Substitutions in a nanobody against RecX

The target is the bacterial regulatory protein RecX: MTTSLYQQLLDRAFRLLARKARSAAELRAKLLERAPGEEALVERVLARVRELGYLNDEQLASDYATARLQLKPMGRRRLREELRRRLLPEDAIESALDHAYEQTDEDSLIARAVGRWVRLRGTPRTKADVKRLFDHLVRLGFDYERIRRAVREVSRVRWDEE

The starting nanobody, numbered sequentially along its chain, is: QVQLQESGGGLVQAGGSLRLSCAASGTISSLYIMGWYRQAPGKEREFVATILLPDYTDYADSVKGRFTISRDNAKNTVYLQMNSLKPEDTAVYYCAVRRVPGGDEYYWGQGTQVTVSS

Folding the sequences together gives this model.
């Protein structure tokens, strides 16, 4: 029995979602790879998948943000970039960021990141060490003024010992 | 959260059959994908089968035509019927569930041993 293109794309959508969580835009992109030029049909498939409750970008963004901060301290800027790579809409991203950083104070995350740095590389002892730590925290996406305070605190402790 | 308990494993001769069951504690809705994975000694855990709706199933190529997955939502249970078993099917079989909308968090069972002798 011949299966319609609609049903073939719907079956593919279920297979993709069964293997991992995906944003609506990620799923759309995969279906268009399979059926180039079929934008209207792909939107019908996405609408059906959403109707069944199998797509929820807000929940995906929230779950991703929460899980990432539990595994690795990072600032709002970097986590926003990670969520954007999941092709999540901006309103879902900002809502997830607001929720995640209400639950976890950014100063405490910076302190954890500094602590890890010091355990692995030692207390910064030179201007070059301070710069490397600073640049590391910038790459993690933390607020610039919070970084400056955290780096100053670590350096002040070292200098006070002299 | 969801707790899973597998049963039905054992020792069977090549060509034989086994039926695995996995009972879930807690409420499992149609929003959960249920499946089976397996891990042979010294190998990574690999996908075996999944079921999302009564008529949607997916299988690893190595088990297509021999294994059948099914679910009974009223009993919160997923089954794996394994026919024409081969020694290569020897592994610990894990039940897994994941909520389809949201993140990638899986709930895993403890596993049940399936051993297929020559």
């Amino acid at each position: 029995m011949t299966t319609s293109l609609y049903q073939q794309l719907l079956d593919r959508a279920f297979r993709l979602l069964a293997r991992k969580a995906r944003s609506a835009a990620e799923l759309r992109a995969k279906l268009l790879e399979r059926a180039p030029g079929e934008e209207a049909l792909v939107e019908r498939v996405l609408a059906r998948v959403r109707e069944l409750g199998y797509l929820n970008d807000e929940q995906l963004a929230s779950d991703y943000a929460t899980a990432r901060l539990q595994l690795k301290p990072m600032g709002r800027r970097r986590l926003r970039e990670e969520l954007r790579r999941r092709l999540l809409p901006e309103d879902a991203i900002e809502s997830a960021l607001d929720h995640a950083y209400e639950q976890t104070d950014e100063d405490s995350l910076i302190a954890r990141a500094v602590g890890r740095w010091v355990r692995l590389r030692g207390t910064p002892r030179t201007k070059a060490d301070v710069k490397r730590l600073f640049d590391h925290l910038v790459r993690l996406g933390f607020d610039y003024e919070r970084i400056r305070r955290a780096v100053r605190e670590v350096s002040r402790v070292r200098w006070d010992e002299e | 959260q969801v707790q899973l308990q597998e049963s039905g494993g054992g020792l069977v001769q090549a060509g034989g059959s086994l039926r695995l069951s996995c009972a879930a504690s807690g409420t499992i809705s149609s929003l959960y994908i249920m499946g089976w994975y397996r891990q042979a000694p010294g190998k990574e855990r690999e996908f075996v089968a999944t079921i999302l709706l009564p008529d949607y199933t997916d299988y690893a190529d190595s088990v297509k035509g021999r294994f059948t997955i099914s679910r009974d939502n009223a009993k919160n249970t997923v089954y794996l019927q394994m026919n024409s078993l081969k020694p290569e099917d020897t592994a610990v079989y894990y039940c897994a569930v994941r909520r389809v909308p949201g993140g990638d968090e899986y709930y895993w069972g403890q596993g049940t041993q399936v051993t297929v002798s020559s």

All structures and outcomes here are computed rather than measured, with each effect judged by comparing predicted interfaces.

1. How does predicted affinity change with the binder substitutions P to A at position 101 and G to S at position 103? It rises, and this mutant becomes the running best. In CDR3, A101 keeps proline's contact with target Y54 and also reaches target L55, while S103 loses glycine's backbone hydrogen bond to target D63. Binder Y56 gains a hydrogen bond to target D11, and binder Y106 loses one to target R19. The added packing may outweigh the losses.

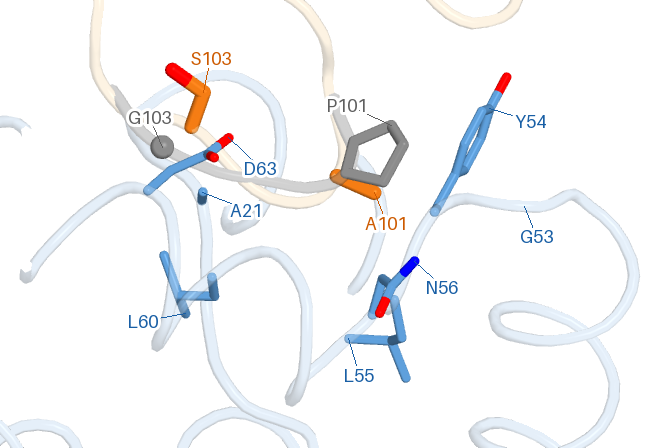
P to A at position 101 and G to S at position 103, with old side chains gray, new ones orange, and target residues including Y54, L55 and D63 blue. In every panel, a dashed line is a polar contact in that particular model; some don't hold up in repeat predictions, and the text doesn't count them.

2. Suppose the running best receives L to M at position 52, L to V at 53, A to F at 101 and S to F at 103. What happens to binding? It is predicted to weaken, so the mutant is dropped. M52 in CDR2 adds contacts with target L17 and A18, F101 spreads to target N56, Q59 and L60, and F103 reaches target Y64, R68 and L71. However, binder L31 leaves target Y54, and binder Y56 leaves target D11. Accommodating the bulky rings may shift the binder.

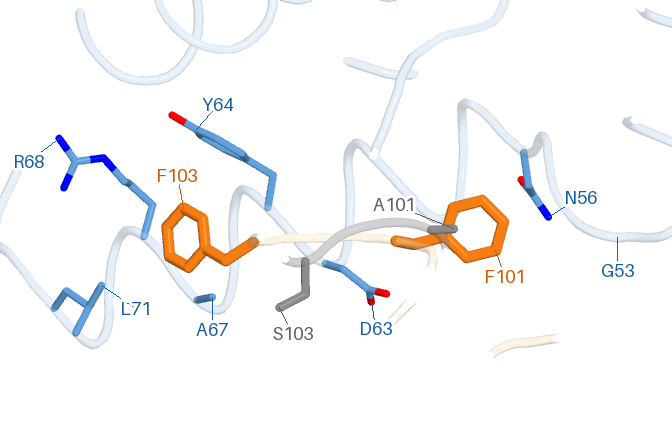
A to F at position 101 and S to F at position 103 near target N56, Y64 and R68, with the old binder laid onto the new pose.

3. Do I to E at position 33, V to G at 100, G to S at 102 and D to T at 104 improve, impair or maintain binding? They greatly impair predicted binding. The mutant cannot be placed reliably, so only the old contacts offer clues. Binder I33 and V100 lie against target A18 and Y54 respectively, and binder D104 forms a salt bridge with target R86. The substitutions plausibly sacrifice both nonpolar packing and charge pairing.

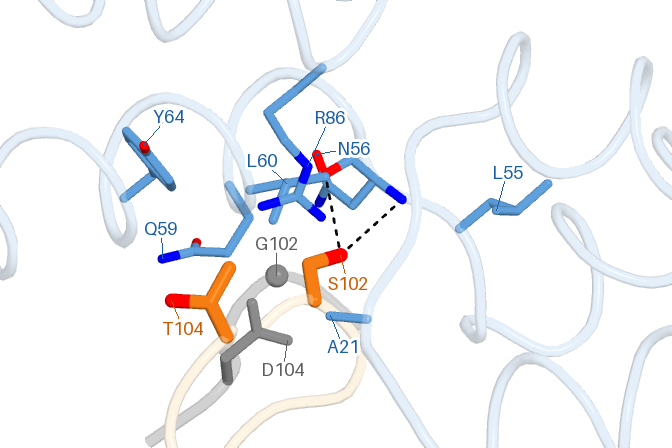
G to S at position 102 and D to T at position 104, with target A21, Q59 and R86.

4. True or false: R to S at position 98 with G to N at position 102 boosts affinity? False; predicted affinity drops sharply, and no dependable binding arrangement emerges. In the running best, R98 of CDR3 hydrogen-bonds to the backbone of target L17 and A18 at a helix end and rests against target K20. Serine is probably too short to do this, though the asparagine may also crowd the loop.

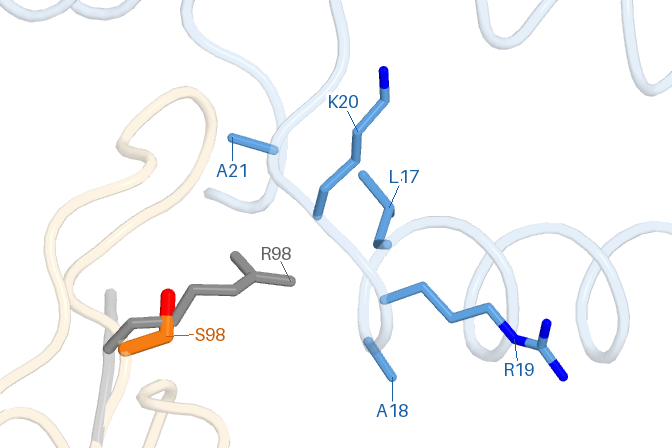
R to S at position 98 beside target L17, A18 and K20, with the mutant laid onto the earlier pose.

5. Does the mutant with I to A at position 33, L to Y at 53, S to G at 103 and D to S at 104 improve binding? Yes, an improvement is predicted, and it becomes the running best. Y53 trades leucine's contact with target F14 for one with target L52 and a backbone hydrogen bond to target Y54. G103 regains its bond to target D63. Binder F47 and L52 gain contacts with target R19 and A18 respectively, and binder D58 pairs with target R15. These gains apparently outweigh the losses, which include I33's packing and D104's salt bridge.

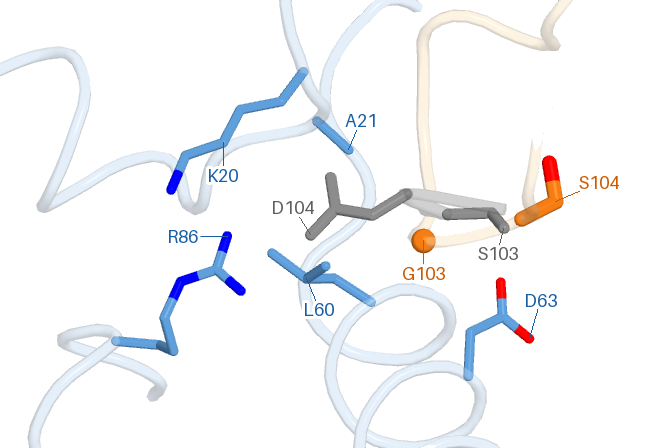
S to G at position 103 and D to S at position 104, with target A21, D63 and R86.

6. What change in predicted affinity follows S to R at position 30, L to M at 52, P to G at 54 and Y to P at 106? It rises, making this the running best. M52 extends leucine's contacts with target F14 and A18 to L17 and Y54, suggesting that flexible methionine suits this hydrophobic patch. R30 keeps serine's backbone bond to target Y54, while G54 and P106 make no lasting contact. The hydrogen bond to target A18 from binder Y106 gives way to one from T50, and binder L31 returns to target Y54. No single substitution can be credited.

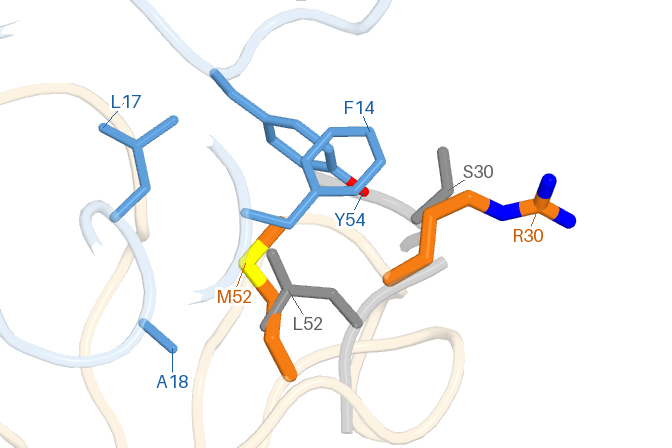
L to M at position 52 and S to R at position 30, with target F14, L17, A18 and Y54.

7. Suppose T to V at position 50, M to L at 52, R to W at 98 and G to L at 102 are introduced. What happens to binding? It is expected to weaken greatly, so the running best stands. The mutant's placement is uncertain. Valine lacks the hydroxyl with which T50 can bond to target A18, and tryptophan is unlikely to reproduce R98's bonds to the same stretch of backbone.

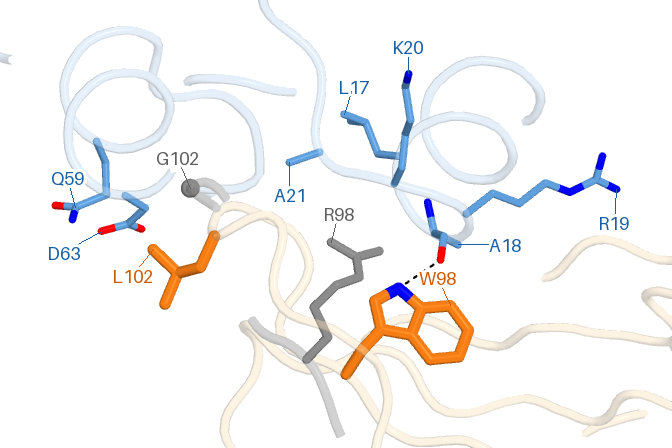
R to W at position 98 and G to L at position 102, with target L17, A18 and D63.

8. Is binding improved, impaired or maintained by R to S at position 30, T to S at 50, Y to D at 56 and R to D at 98? It is predicted to be severely impaired, with no trustworthy model of the complex. D56 removes a ring that lies against target D11, F14 and R15, and may be repelled by D11. D98 cannot donate arginine's hydrogen bonds to the target backbone.

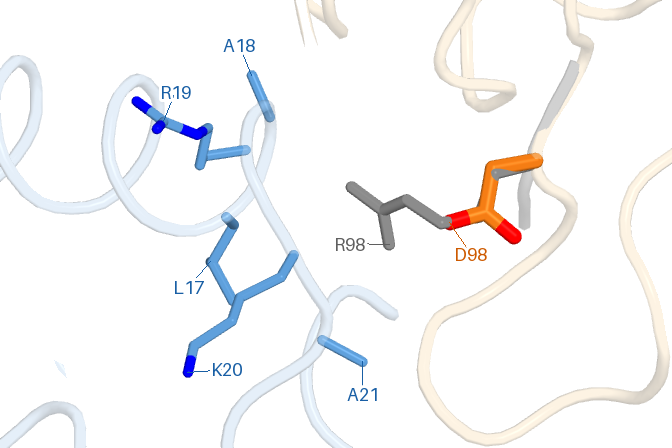
R to D at position 98 beside target L17, A18 and K20, with the mutant laid onto the earlier pose.

9. True or false: M to V at position 52 with D to M at position 58 raises affinity? False; computed affinity falls steeply. The shorter V52 keeps target Y54 but loses F14, L17 and A18. Uncharged M58 gives up the salt bridge to target R19 and only grazes A18. Binder T50 and Y56 also lose hydrogen bonds, suggesting that CDR2 loosens as a whole.

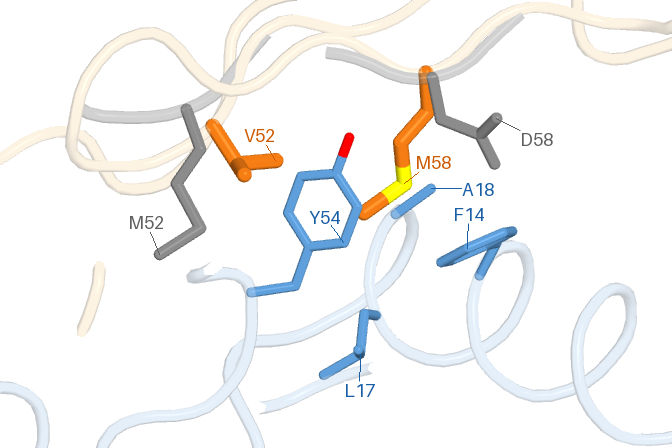
M to V at position 52 and D to M at position 58, with target F14, A18 and Y54 and the old binder laid onto the new pose.

10. Do Y to F at position 53, Y to R at 56, D to L at 58 and V to Q at 100 make a better binder? No, a large regression is predicted, and the binding geometry is unresolved. R56 would put positive charge near target R15, and L58 cannot pair with target R19. Q100 puts a polar group where valine meets target Y54. Any of these could contribute.

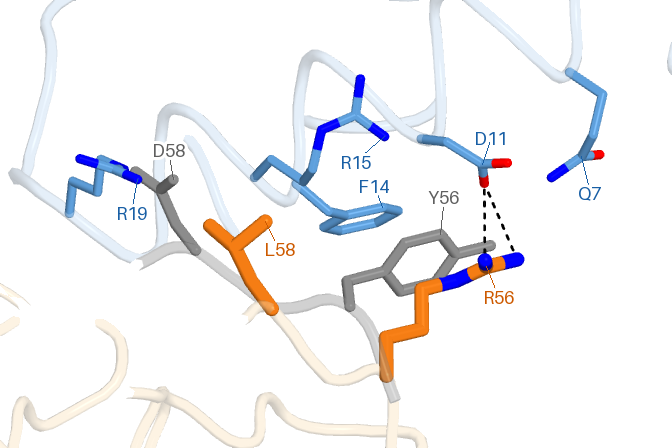
Y to R at position 56 and D to L at position 58, with target D11, F14, R15 and R19.

11. How does predicted affinity respond to L to V at position 31, A to G at 33, Y to M at 56 and G to T at 103? It falls a long way, and the new contacts cannot be assigned reliably. M56 lacks tyrosine's ring and its hydroxyl for bonding to target D11. In CDR1, V31 may fall short of target G53 and Y54, while T103 may disturb glycine's backbone bond to target D63.

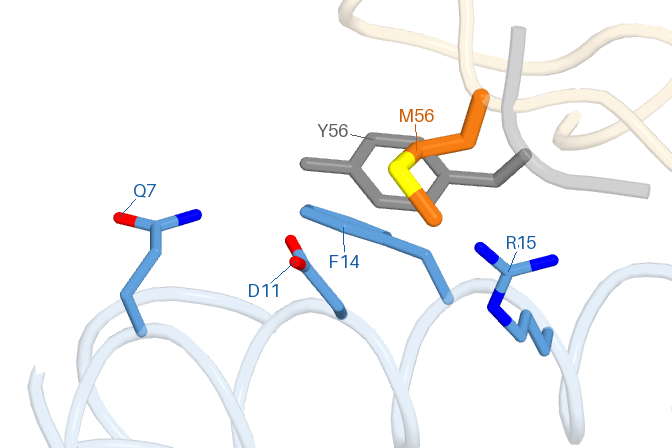
Y to M at position 56, with target Q7, D11, F14 and R15.

12. Suppose the binder takes Y to N at position 32, V to I at 100, A to F at 101 and G to Y at 102. What becomes of binding? It is predicted to be much weaker, with no convincing fit. Binder Y32 has no stable target contact to lose. V100 and A101, however, already sit against target Y54, and G102 skims target Q59, L60 and D63, so enlarging them together may overfill the space.

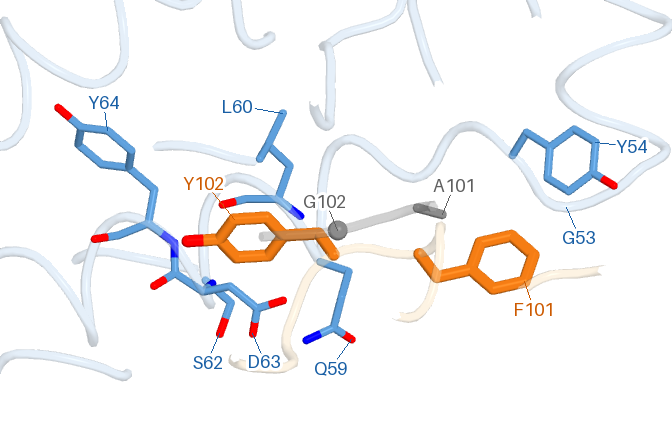
A to F at position 101 and G to Y at position 102 near target Y54, Q59 and D63, with the mutant laid onto the earlier pose.

13. Would M to F at position 52 with G to R at position 103 improve, impair or maintain binding? The pair strongly impairs modelled binding and leaves the binder's position in doubt. A rigid ring may fit the patch around target F14 less well than methionine. Arginine might seem to suit target D63, but the existing bond comes from G103's backbone and may depend on glycine's flexibility.

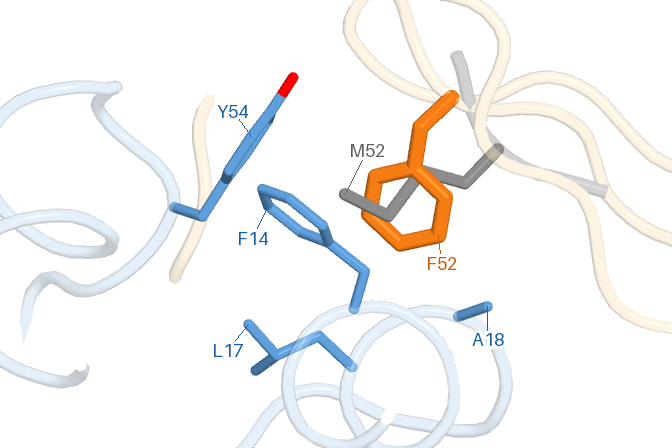
M to F at position 52, with target F14, L17, A18 and Y54.

14. True or false: M to F at position 52, Y to L at 53, A to P at 101 and S to D at 104 boost affinity? False; predicted affinity goes down markedly. F52 and L53 touch the same target residues as their predecessors. P101 loses target L55, D104 exchanges a backbone bond to target D63 for a salt bridge with R86, and binder R30 loses its bond to target Y54. These modest changes do not fully explain so large a drop.

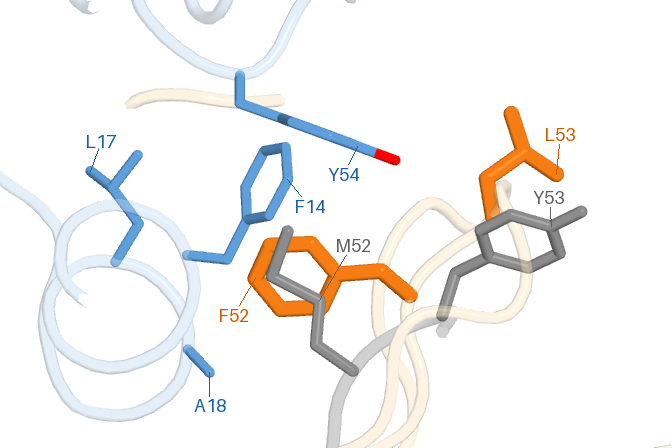
M to F at position 52 and Y to L at position 53, with target F14, L17, A18 and Y54.

15. Does D to Q at position 58 with A to I at position 101 improve binding? No, the prediction is a large regression. Neutral Q58 merely brushes target R15 and R19, losing the salt bridge to R19. I101 keeps target Y54 but swaps L55 for N56, and binder S104 loses its backbone bond to target D63. Lost charge, added bulk or both may be responsible.

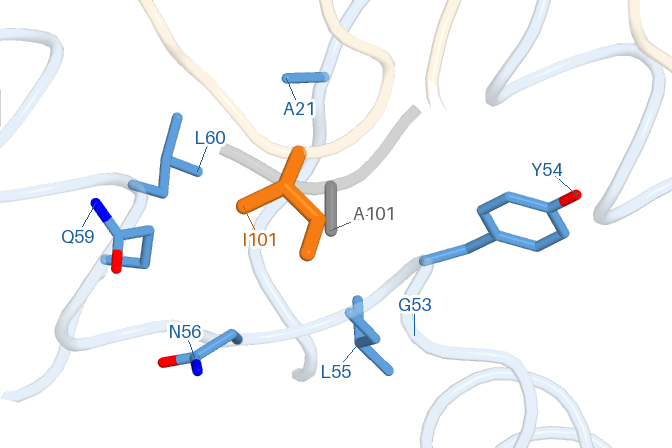
A to I at position 101, with target Y54, L55 and N56.

The best design overall is mutant 6, which also carries forward the substitutions of mutant 5 and A101 from mutant 1. It is predicted to bind far better than the starting nanobody: QVQLQESGGGLVQAGGSLRLSCAASGTISRLYAMGWYRQAPGKEREFVATIMYGDYTDYADSVKGRFTISRDNAKNTVYLQMNSLKPEDTAVYYCAVRRVAGGSEPYWGQGTQVTVSS

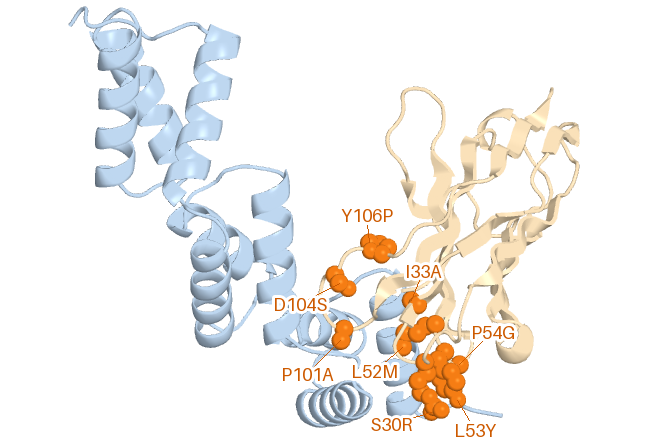
The final complex, with the target pale blue, the binder pale orange and side chains that differ from the start as orange spheres.

Against RecX, the predictions favor a CDR2 with flexible, hydrophobic M52 on target F14, L17, A18 and Y54, aromatic Y56 against target D11, F14 and R15, and acidic D58 opposite target R19. They also favor hydrogen-bond donors, binder T50 and R98, facing the target backbone around A18. Nonpolar binder L31, V100 and A101 surround target Y54, while small G103 and S104 offer their backbone to target D63.

Because substitutions always come in groups, these preferences are inferences. The predictions argue against replacing binder R98 or Y56, removing the charge at position 58, putting valine or phenylalanine at position 52, or crowding positions 101 to 103 with large side chains.